Designing a minibinder against a low-complexity protein from Cyanobacteriota

The target was a low-complexity protein from Cyanobacteriota, or possibly one domain of it: MDVNQLLSRYAAGERDFNGTNLHQENLNDIDLHGANFGGADLSGANLTGADLRGCDLSRANLTDADLSGANLMGANLSEVNLIGADLINVNLEKANLCRGDLRSANLVRANLCGSNLSEAELSGADLSGANLSQANLIGSNLNEAELSGADLSGVTMNEHEVSGSKTYTGLSHKWITWAGGC

The starting binder was: SEEEARRLVEANEDIIEGWAEGVEGVTDEVAFFAATYLKRTYSKMGEEEKAREAKGLKHRFYELWYRSQ

In silico complex, binder last:
């Protein structure tokens, strides 16, 4: 689907774009809030500044996408592929990223407050300056993640999950209650 | 450290760029991850032009990887 068709259908009130192919499309500053992009191919897309609040992006491919400055508050990103994505200053507050693959993602200064990152793959991710307060990190892999200046207050995680990263926070343990937390 | 990252980036930039021509033992996936690291490192160093060039390499390697799948 091309961008013009997408915008026309959204303006007409359509919200179901499940499985659509938008590979490498330019979607900067687009308003698609509340739409369903479950299983969509958005790999390599420019989504800078996009309004994606409350979208369903479950199982979407966002490999190499640029989401810098986008608003994904409350979005469903469960099982998303965000490998190598640019997410600088992204708003992911209360987003569901359960079982997401965020290897090598750039999350510098991302707002991840209250997000669900349970079982997320975050190895090699850059979370410098990110707000992870109140996030669920049970079962996540933070090996070699950069956490300098990140706010980890009130996070939920297993104590072993911290050993592969630098941390300056007090941690809370809710790990037994929500194992598998999707 | 920032100093270590700068040395690594400077030592490896020409090597990574040369991978666009194809190098034995370097897959498009590996090249993509390396360019991703390069772009992020330059961005942290404030080297905007170099970060932009590395972003181009990152996208180029991802496109090659995408087509091989």
């Amino acid at each position: 689907m091309d961008v013009n068709q997408l915008l026309s259908r959204y303006a007409a009130g359509e919200r179901d774009f499940n499985g659509t192919n938008l590979h490498q499309e330019n979607l900067n500053d687009i308003d698609l809030h509340g739409a369903n992009f479950g299983g969509a191919d958005l790999s390599g897309a420019n989504l800078t500044g996009a309004d994606l609040r409350g979208c369903d992006l479950s199982r979407a491919n966002l490999t190499d996408a640029d989401l810098s400055g986008a608003n994904l508050m409350g979005a469903n990103l469960s099982e998303v592929n965000l490998i190598g994505a640019d997410l600088i200053n992204v708003n992911l507050e209360k987003a569901n990223l359960c079982r997401g693959d965020l290897r090598s993602a750039n999350l510098v200064r991302a707002n991840l407050c209250g997000s669900n990152l349970s079982e997320a793959e975050l190895s090699g991710a850059d979370l410098s300056g990110a707000n992870l307060s109140q996030a669920n990190l049970i079962g996540s892999n933070l090996n070699e993640a950069e956490l300098s200046g990140a706010d980890l207050s009130g996070v939920t995680m297993n104590e072993h999950e911290v050993s592969g990263s630098k941390t300056y926070t007090g941690l809370s343990h809710k790990w037994i209650t929500w194992a598998g937390g999707c | 450290s920032e100093e270590e990252a700068r040395r690594l980036v400077e030592a490896n930039e020409d090597i990574i760029e040369g991978w666009a021509e194809g190098v034995e033992g370097v897959t498009d996936e590996v090249a993509f991850f390396a360019a991703t690291y390069l772009k992020r490192t330059y961005s942290k160093m404030g080297e905007e032009e170099k970060a932009r060039e590395a972003k181009g390499l990152k996208h180029r390697f991802y496109e090659l990887w995408y087509r091989s799948q």

Every gain, loss or lack of change described here is a computational estimate, and the structures too were computed rather than measured.

The mutation Y62→S improved predicted affinity over the starting design. On the binder's third helix, the tyrosine had hydrogen-bonded to target S43 and rested against S43, T63 and D64. Serine kept only the contact with D64, but now hydrogen-bonded to it. Meanwhile, binder F32 traded target T63 for I83, binder W65 also reached I83, and binder F33 met target R103. Removing a bulky ring may have let the other aromatics settle in. This variant became the incumbent, the design to beat.

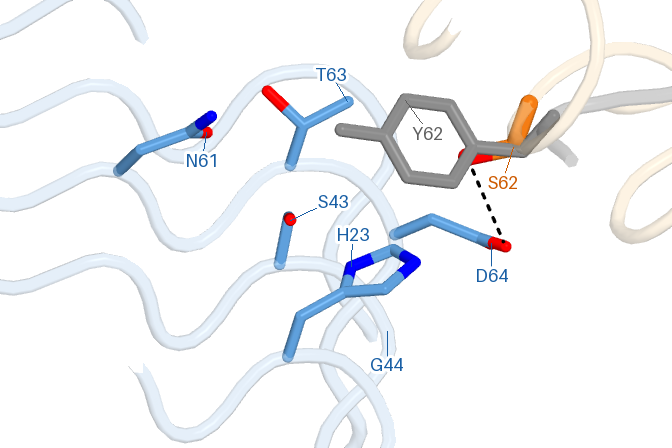
Y62→S, with the old side chain in gray, the new one in orange, and target H23, S43, G44, N61, T63 and D64 in blue. Throughout, dashed lines are the polar contacts of just the one model drawn; the text follows the consensus of the predictions, so the two can differ.

The binder carrying E29→Y and Y66→R was predicted to bind far less well than the incumbent. E29, on the second helix, had only grazed target R103, while Y66, on the third, had leaned on target H23 and hydrogen-bonded to D41. Losing that tyrosine is a plausible cause, but the mutations came together and the variant could not be placed reliably. Both were dropped.

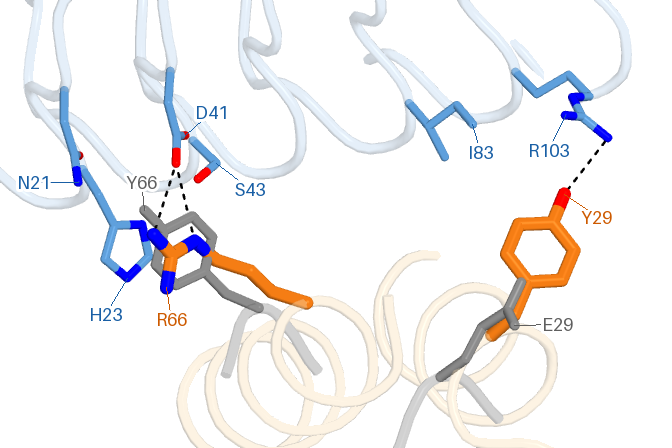
Y66→R and E29→Y, with target N21, H23, D41, S43, I83 and R103.

For H59→Y, modelling gave severely impaired binding. The third-helix histidine had hydrogen-bonded to target D64, and with tyrosine no dependable bound structure emerged. The larger ring may not have fitted there. Histidine stayed.

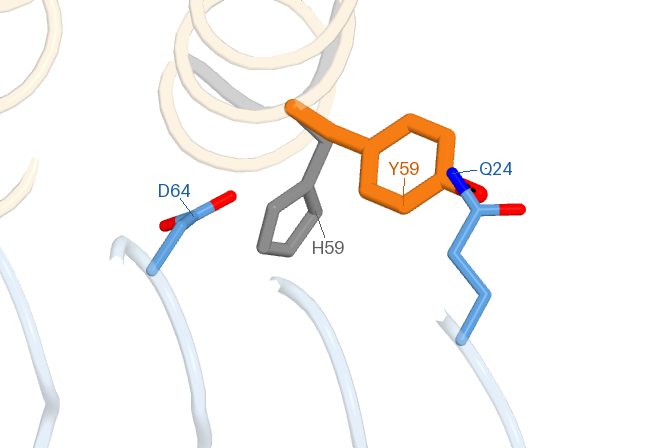
H59→Y, with target Q24 and D64.

The T36→V variant was predicted to engage the target more strongly than the incumbent did, and replaced it. Both side chains, on the second helix, only brushed target G84 and S104. Valine swaps a hydroxyl for a methyl, which may suit a spot where the hydroxyl had no partner on the target. The contacts do not explain the gain, though: binder F32 lost target I83, and binder F33 lost target R103.

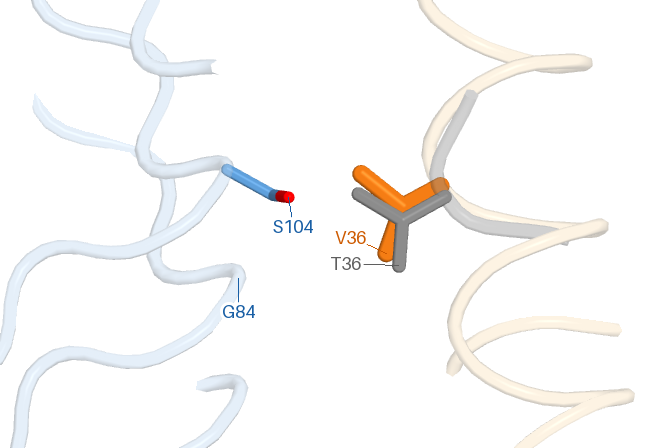
T36→V, with target G84 and S104.

For E13→L, the predicted outcome was a loss of affinity, and glutamate was retained. Neither residue at this first-helix position made lasting contact with the target. The binder shifted its placement, which suggests an indirect effect.

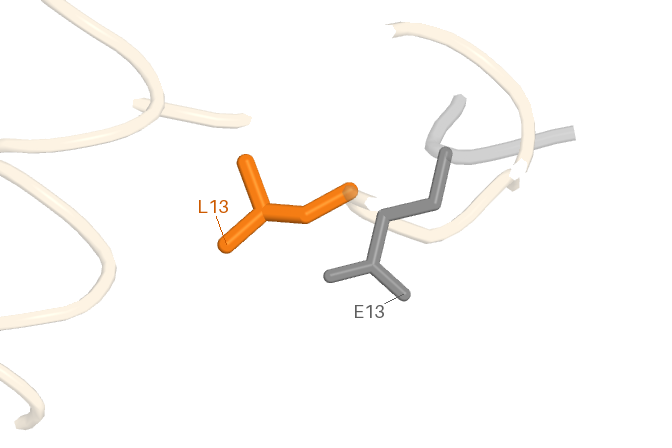
E13→L, with the old binder overlaid on the new placement and no target residue close enough to draw.

The mutation D14→E left predicted affinity about where it was. It lengthened an acidic side chain on the first helix, and neither version held on to the target. The incumbent stood.

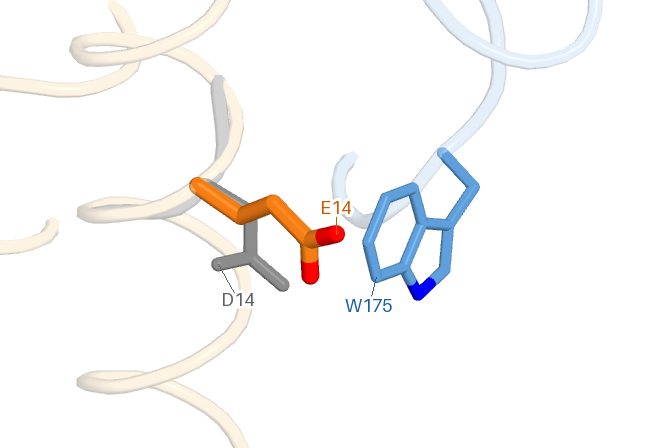
D14→E and target W175, with the old binder overlaid on the new placement.

The binder carrying G18→A, Y37→H, R40→M and H59→A outperformed the incumbent in predicted binding, and all four mutations were carried forward. On the second helix, H37 preserved the tyrosine's hydrogen bond to target S104 and added packing against S104 and G124. Binder R40 had bonded to the backbone of target S104 and G124 and touched D126, whereas methionine lay against target N106. Binder V36 now fitted against target G84 and S104.

Binder A59 gave up the hydrogen bond to target D64. Position 18 had no stable target contact before or after, although alanine generally supports a helix better than glycine. Closer packing along the second helix may have outweighed the lost bonds, but no single mutation can take the credit.

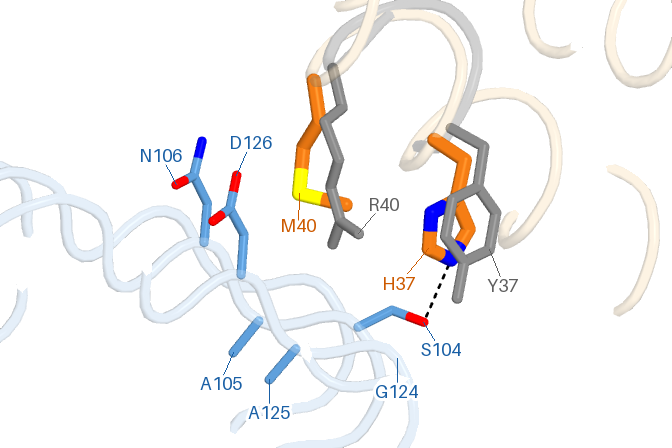
R40→M and Y37→H, with target S104, A105, N106, G124, A125 and D126.

Modelling H37→N gave greatly impaired binding, so histidine stayed. Asparagine maintained neither the hydrogen bond to target S104 nor the packing on S104 and G124, and binder V36 also lost its packing on S104. Since tyrosine and histidine had both made that bond, the position seems to need the reach and flat surface of a ring as well as a polar group.

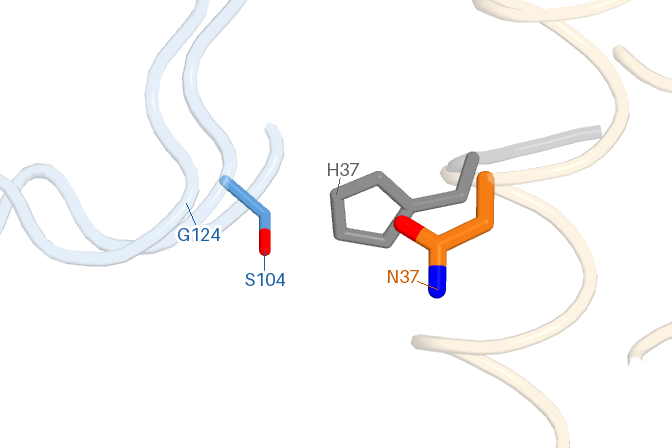
H37→N, with target S104 and G124.

The variant with F32→K, H37→S, K39→Y and A59→H was predicted to engage the target far less strongly than the incumbent, and was discarded. On the second helix, F32 had covered target D64, I83 and G84, binder H37 had held target S104 and G124, and binder K39 had formed a salt bridge with target D86. Binder A59 had merely skimmed target D64. Restoring histidine there apparently could not offset the other changes, though without a trustworthy structure the damage cannot be traced.

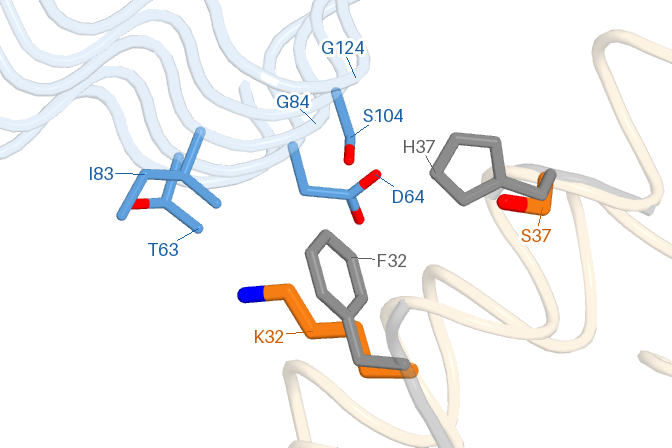
F32→K and H37→S overlaid on the earlier placement, with target T63, D64, I83, G84, S104 and G124.

For E17→R, the prediction was essentially no change in affinity. The charge was reversed at a first-helix site where neither residue contacted the target consistently, which may be why it mattered so little. It was not adopted.

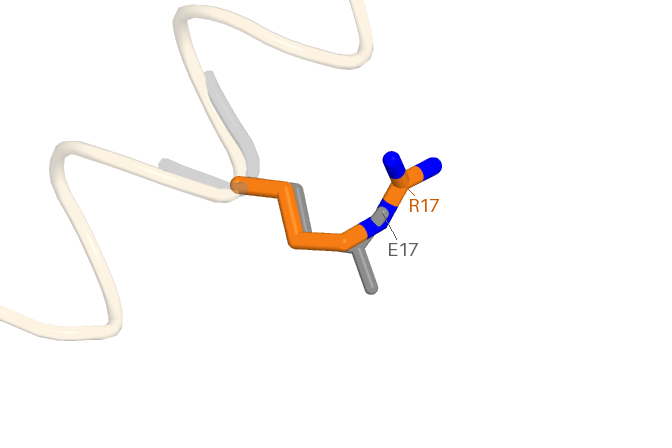
E17→R, with no target residue close enough to draw.

Together, M40→S and W65→K sharply weakened predicted affinity and were rejected. Binder M40 had rested on target N106, and W65, on the third helix, on target I83. A small polar residue and a charged one are probably poor substitutes for those nonpolar surfaces, but the new complex was too uncertain to show which mattered more.

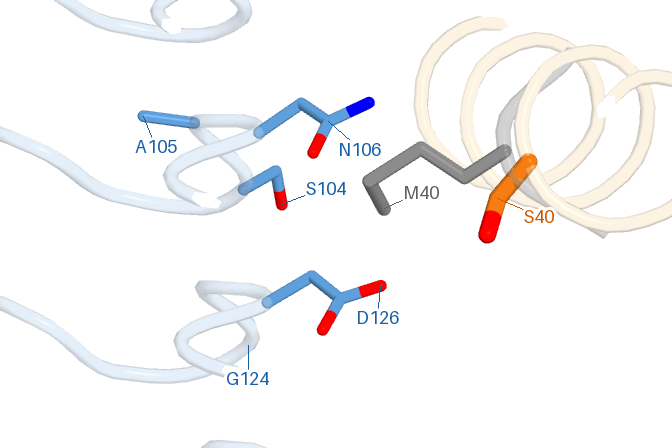
M40→S, with target S104, A105, N106, G124 and D126.

The binder carrying H37→Y and K58→R fell far short of the incumbent in predicted binding, with no reliable placement, and was set aside. K58, on the third helix, had formed salt bridges with target D64 and D86 and a hydrogen bond to the backbone of G84. Arginine keeps the charge, but its broad tip may not fit that arrangement. Tyrosine at binder position 37 had bonded to target S104 in earlier designs, so suspicion falls more on the arginine, without proof.

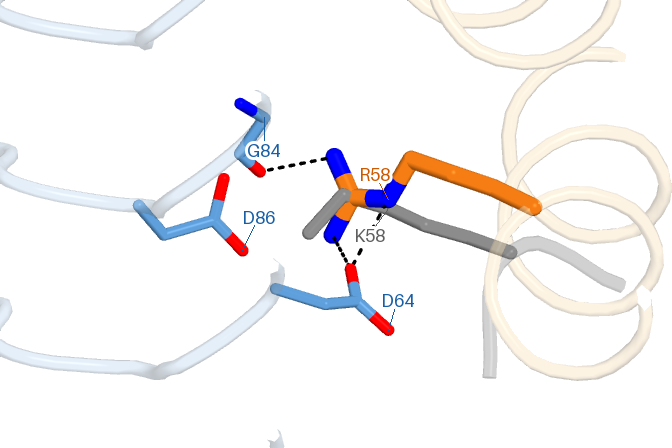
K58→R, with target D64, G84 and D86.

With K58→R and E63→I, modelled binding was again badly impaired, and neither mutation was kept. Besides replacing the lysine, this variant removed a third-helix glutamate that had hydrogen-bonded to target H23 and Q24, which an isoleucine side chain cannot do. Its own contacts could not be resolved. Both variants containing R58 had now fared poorly, though neither isolated it.

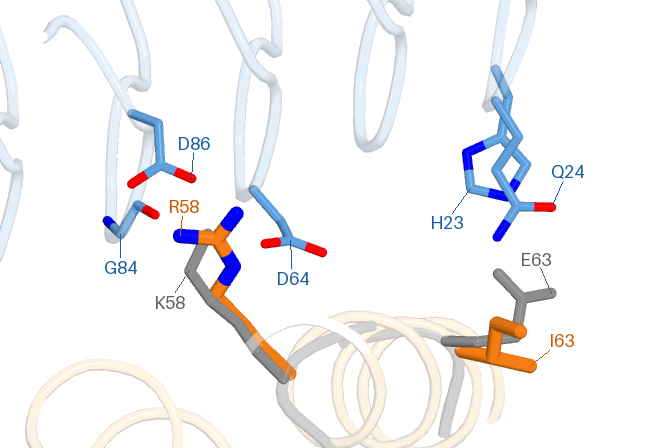
K58→R and E63→I overlaid on the earlier placement, with target H23, Q24, D64, G84 and D86.

The E63→S variant was predicted to engage the target less strongly than the incumbent did. Serine kept the hydrogen bond to target Q24 but lost the one to H23, probably because it is too short to serve both. Glutamate remained.

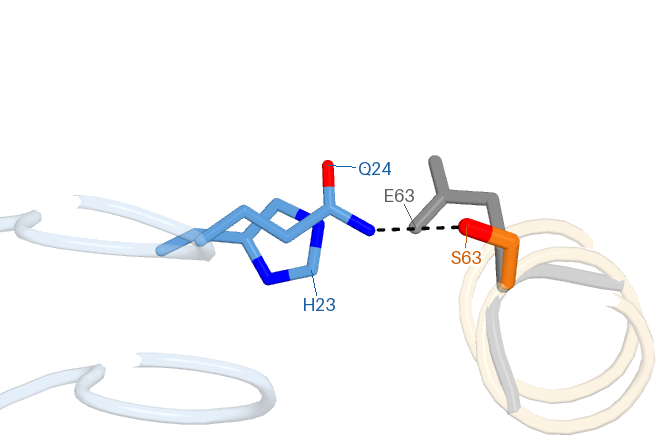
E63→S, with target H23 and Q24.

For M40→H, the computed outcome was a loss of affinity. Histidine touched target N106 as methionine had, but binder H37 lost its packing on target G124. A rigid ring may accommodate that neighbor less well than a flexible chain. Methionine was retained.

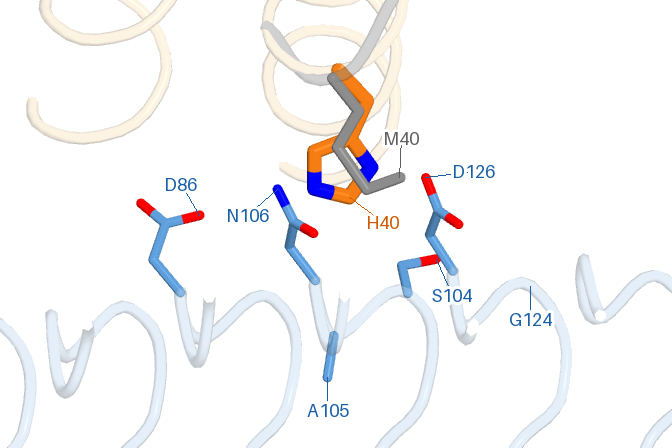
M40→H, with target D86, S104, A105, N106, G124 and D126.

The pair L8→R and D28→P improved predicted affinity and gave a new incumbent. Neither position had a persistent target contact before or after, so contacts offer no explanation. Arginine on the first helix or proline early in the second might favor a suitable binder shape, but that is conjecture.

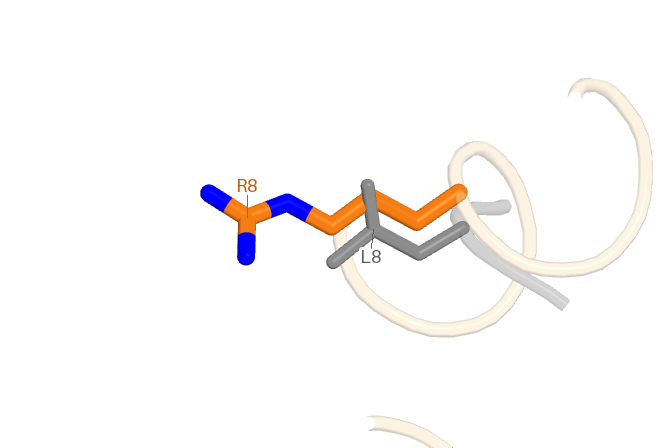
L8→R, with no target residue close enough to draw.

The binder carrying F32→Y, F33→I, K44→I and K58→F was predicted to underperform the incumbent by a wide margin, and was dropped. Binder F32 had lain against target D64 and G84, and binder F33 against target I83 and S104. K44, also on the second helix, had paired with target D126 and hydrogen-bonded to S128. Replacing both lysines removed charged partners for target D64, D86 and D126. That was probably costly, although no credible complex emerged and the aromatic changes may share the blame.

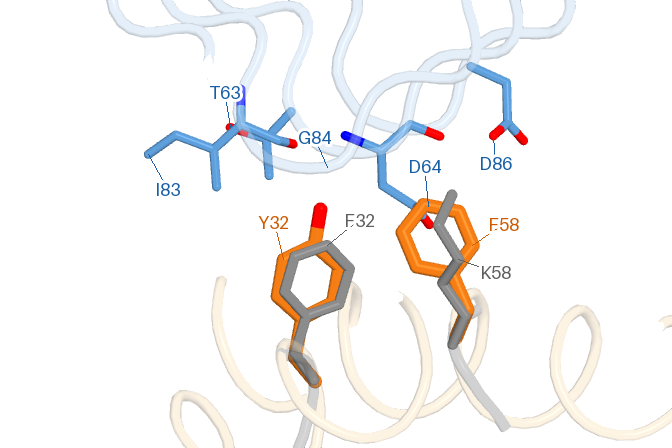
F32→Y and K58→F overlaid on the earlier placement, with target T63, D64, I83, G84 and D86.

For K39→Q with Y66→P, modelling gave much poorer binding and no well-defined complex, so the incumbent stood. Glutamine lacks the charge for the salt bridge to target D86. Proline cannot reproduce the tyrosine's contacts with target H23 and D41, and may also disturb the end of the helix. Either mutation could have been responsible.

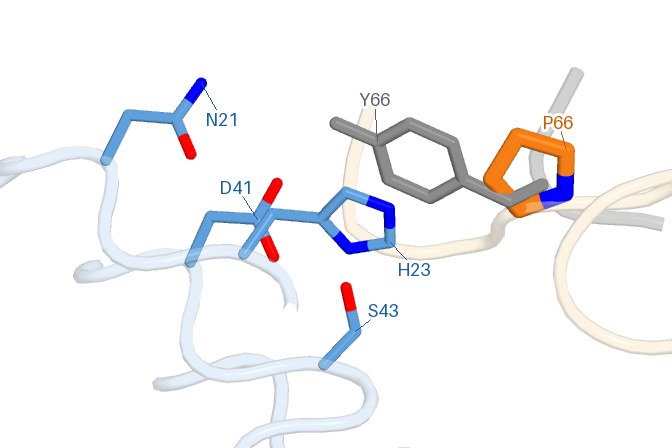
Y66→P overlaid on the earlier placement, with target N21, H23, D41 and S43.

The best design overall combined L8→R, G18→A, D28→P, T36→V, Y37→H, R40→M, H59→A and Y62→S. It was predicted to bind far better than the start, with a confidently modelled interface on the target's loops.

Its sequence was: SEEEARRRVEANEDIIEAWAEGVEGVTPEVAFFAAVHLKMTYSKMGEEEKAREAKGLKARFSELWYRSQ

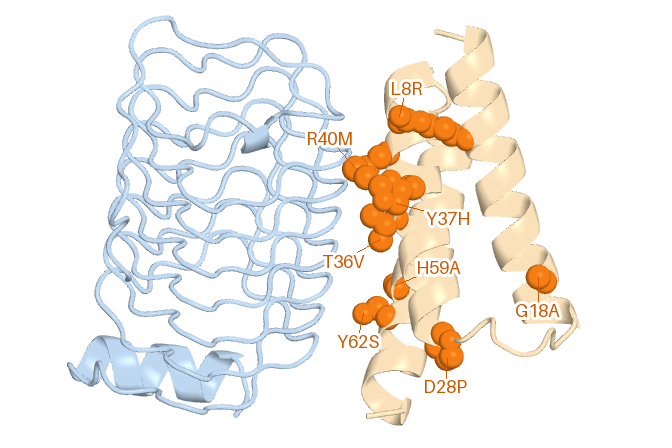
The whole final complex, with the target in pale blue, the binder in pale orange and side chains that differ from the start as orange spheres.

Against this target, the predictions favor lysines facing the aspartates: binder K39 at target D86, K44 at D126, K55 at D66, and K58 between D64 and D86. They also favor nonpolar packing from binder F32, F33, V36 and W65 around target I83, G84 and S104. Apart from V36, the support for these comes from contacts and combined mutations, and K55 was never varied.

Single mutations favor a hydrogen-bonding ring at binder position 37, flexible methionine over histidine at 40, a small serine at 62, and a glutamate at 63 long enough to reach target H23 and Q24. Binder Y66 adds an aromatic partner for target H23 and a hydrogen bond to D41. The predictions argue against tyrosine at binder positions 59 and 62, shorter side chains at 37 and 63, leucine at 13 and, more tentatively, any replacement of K58, even by arginine.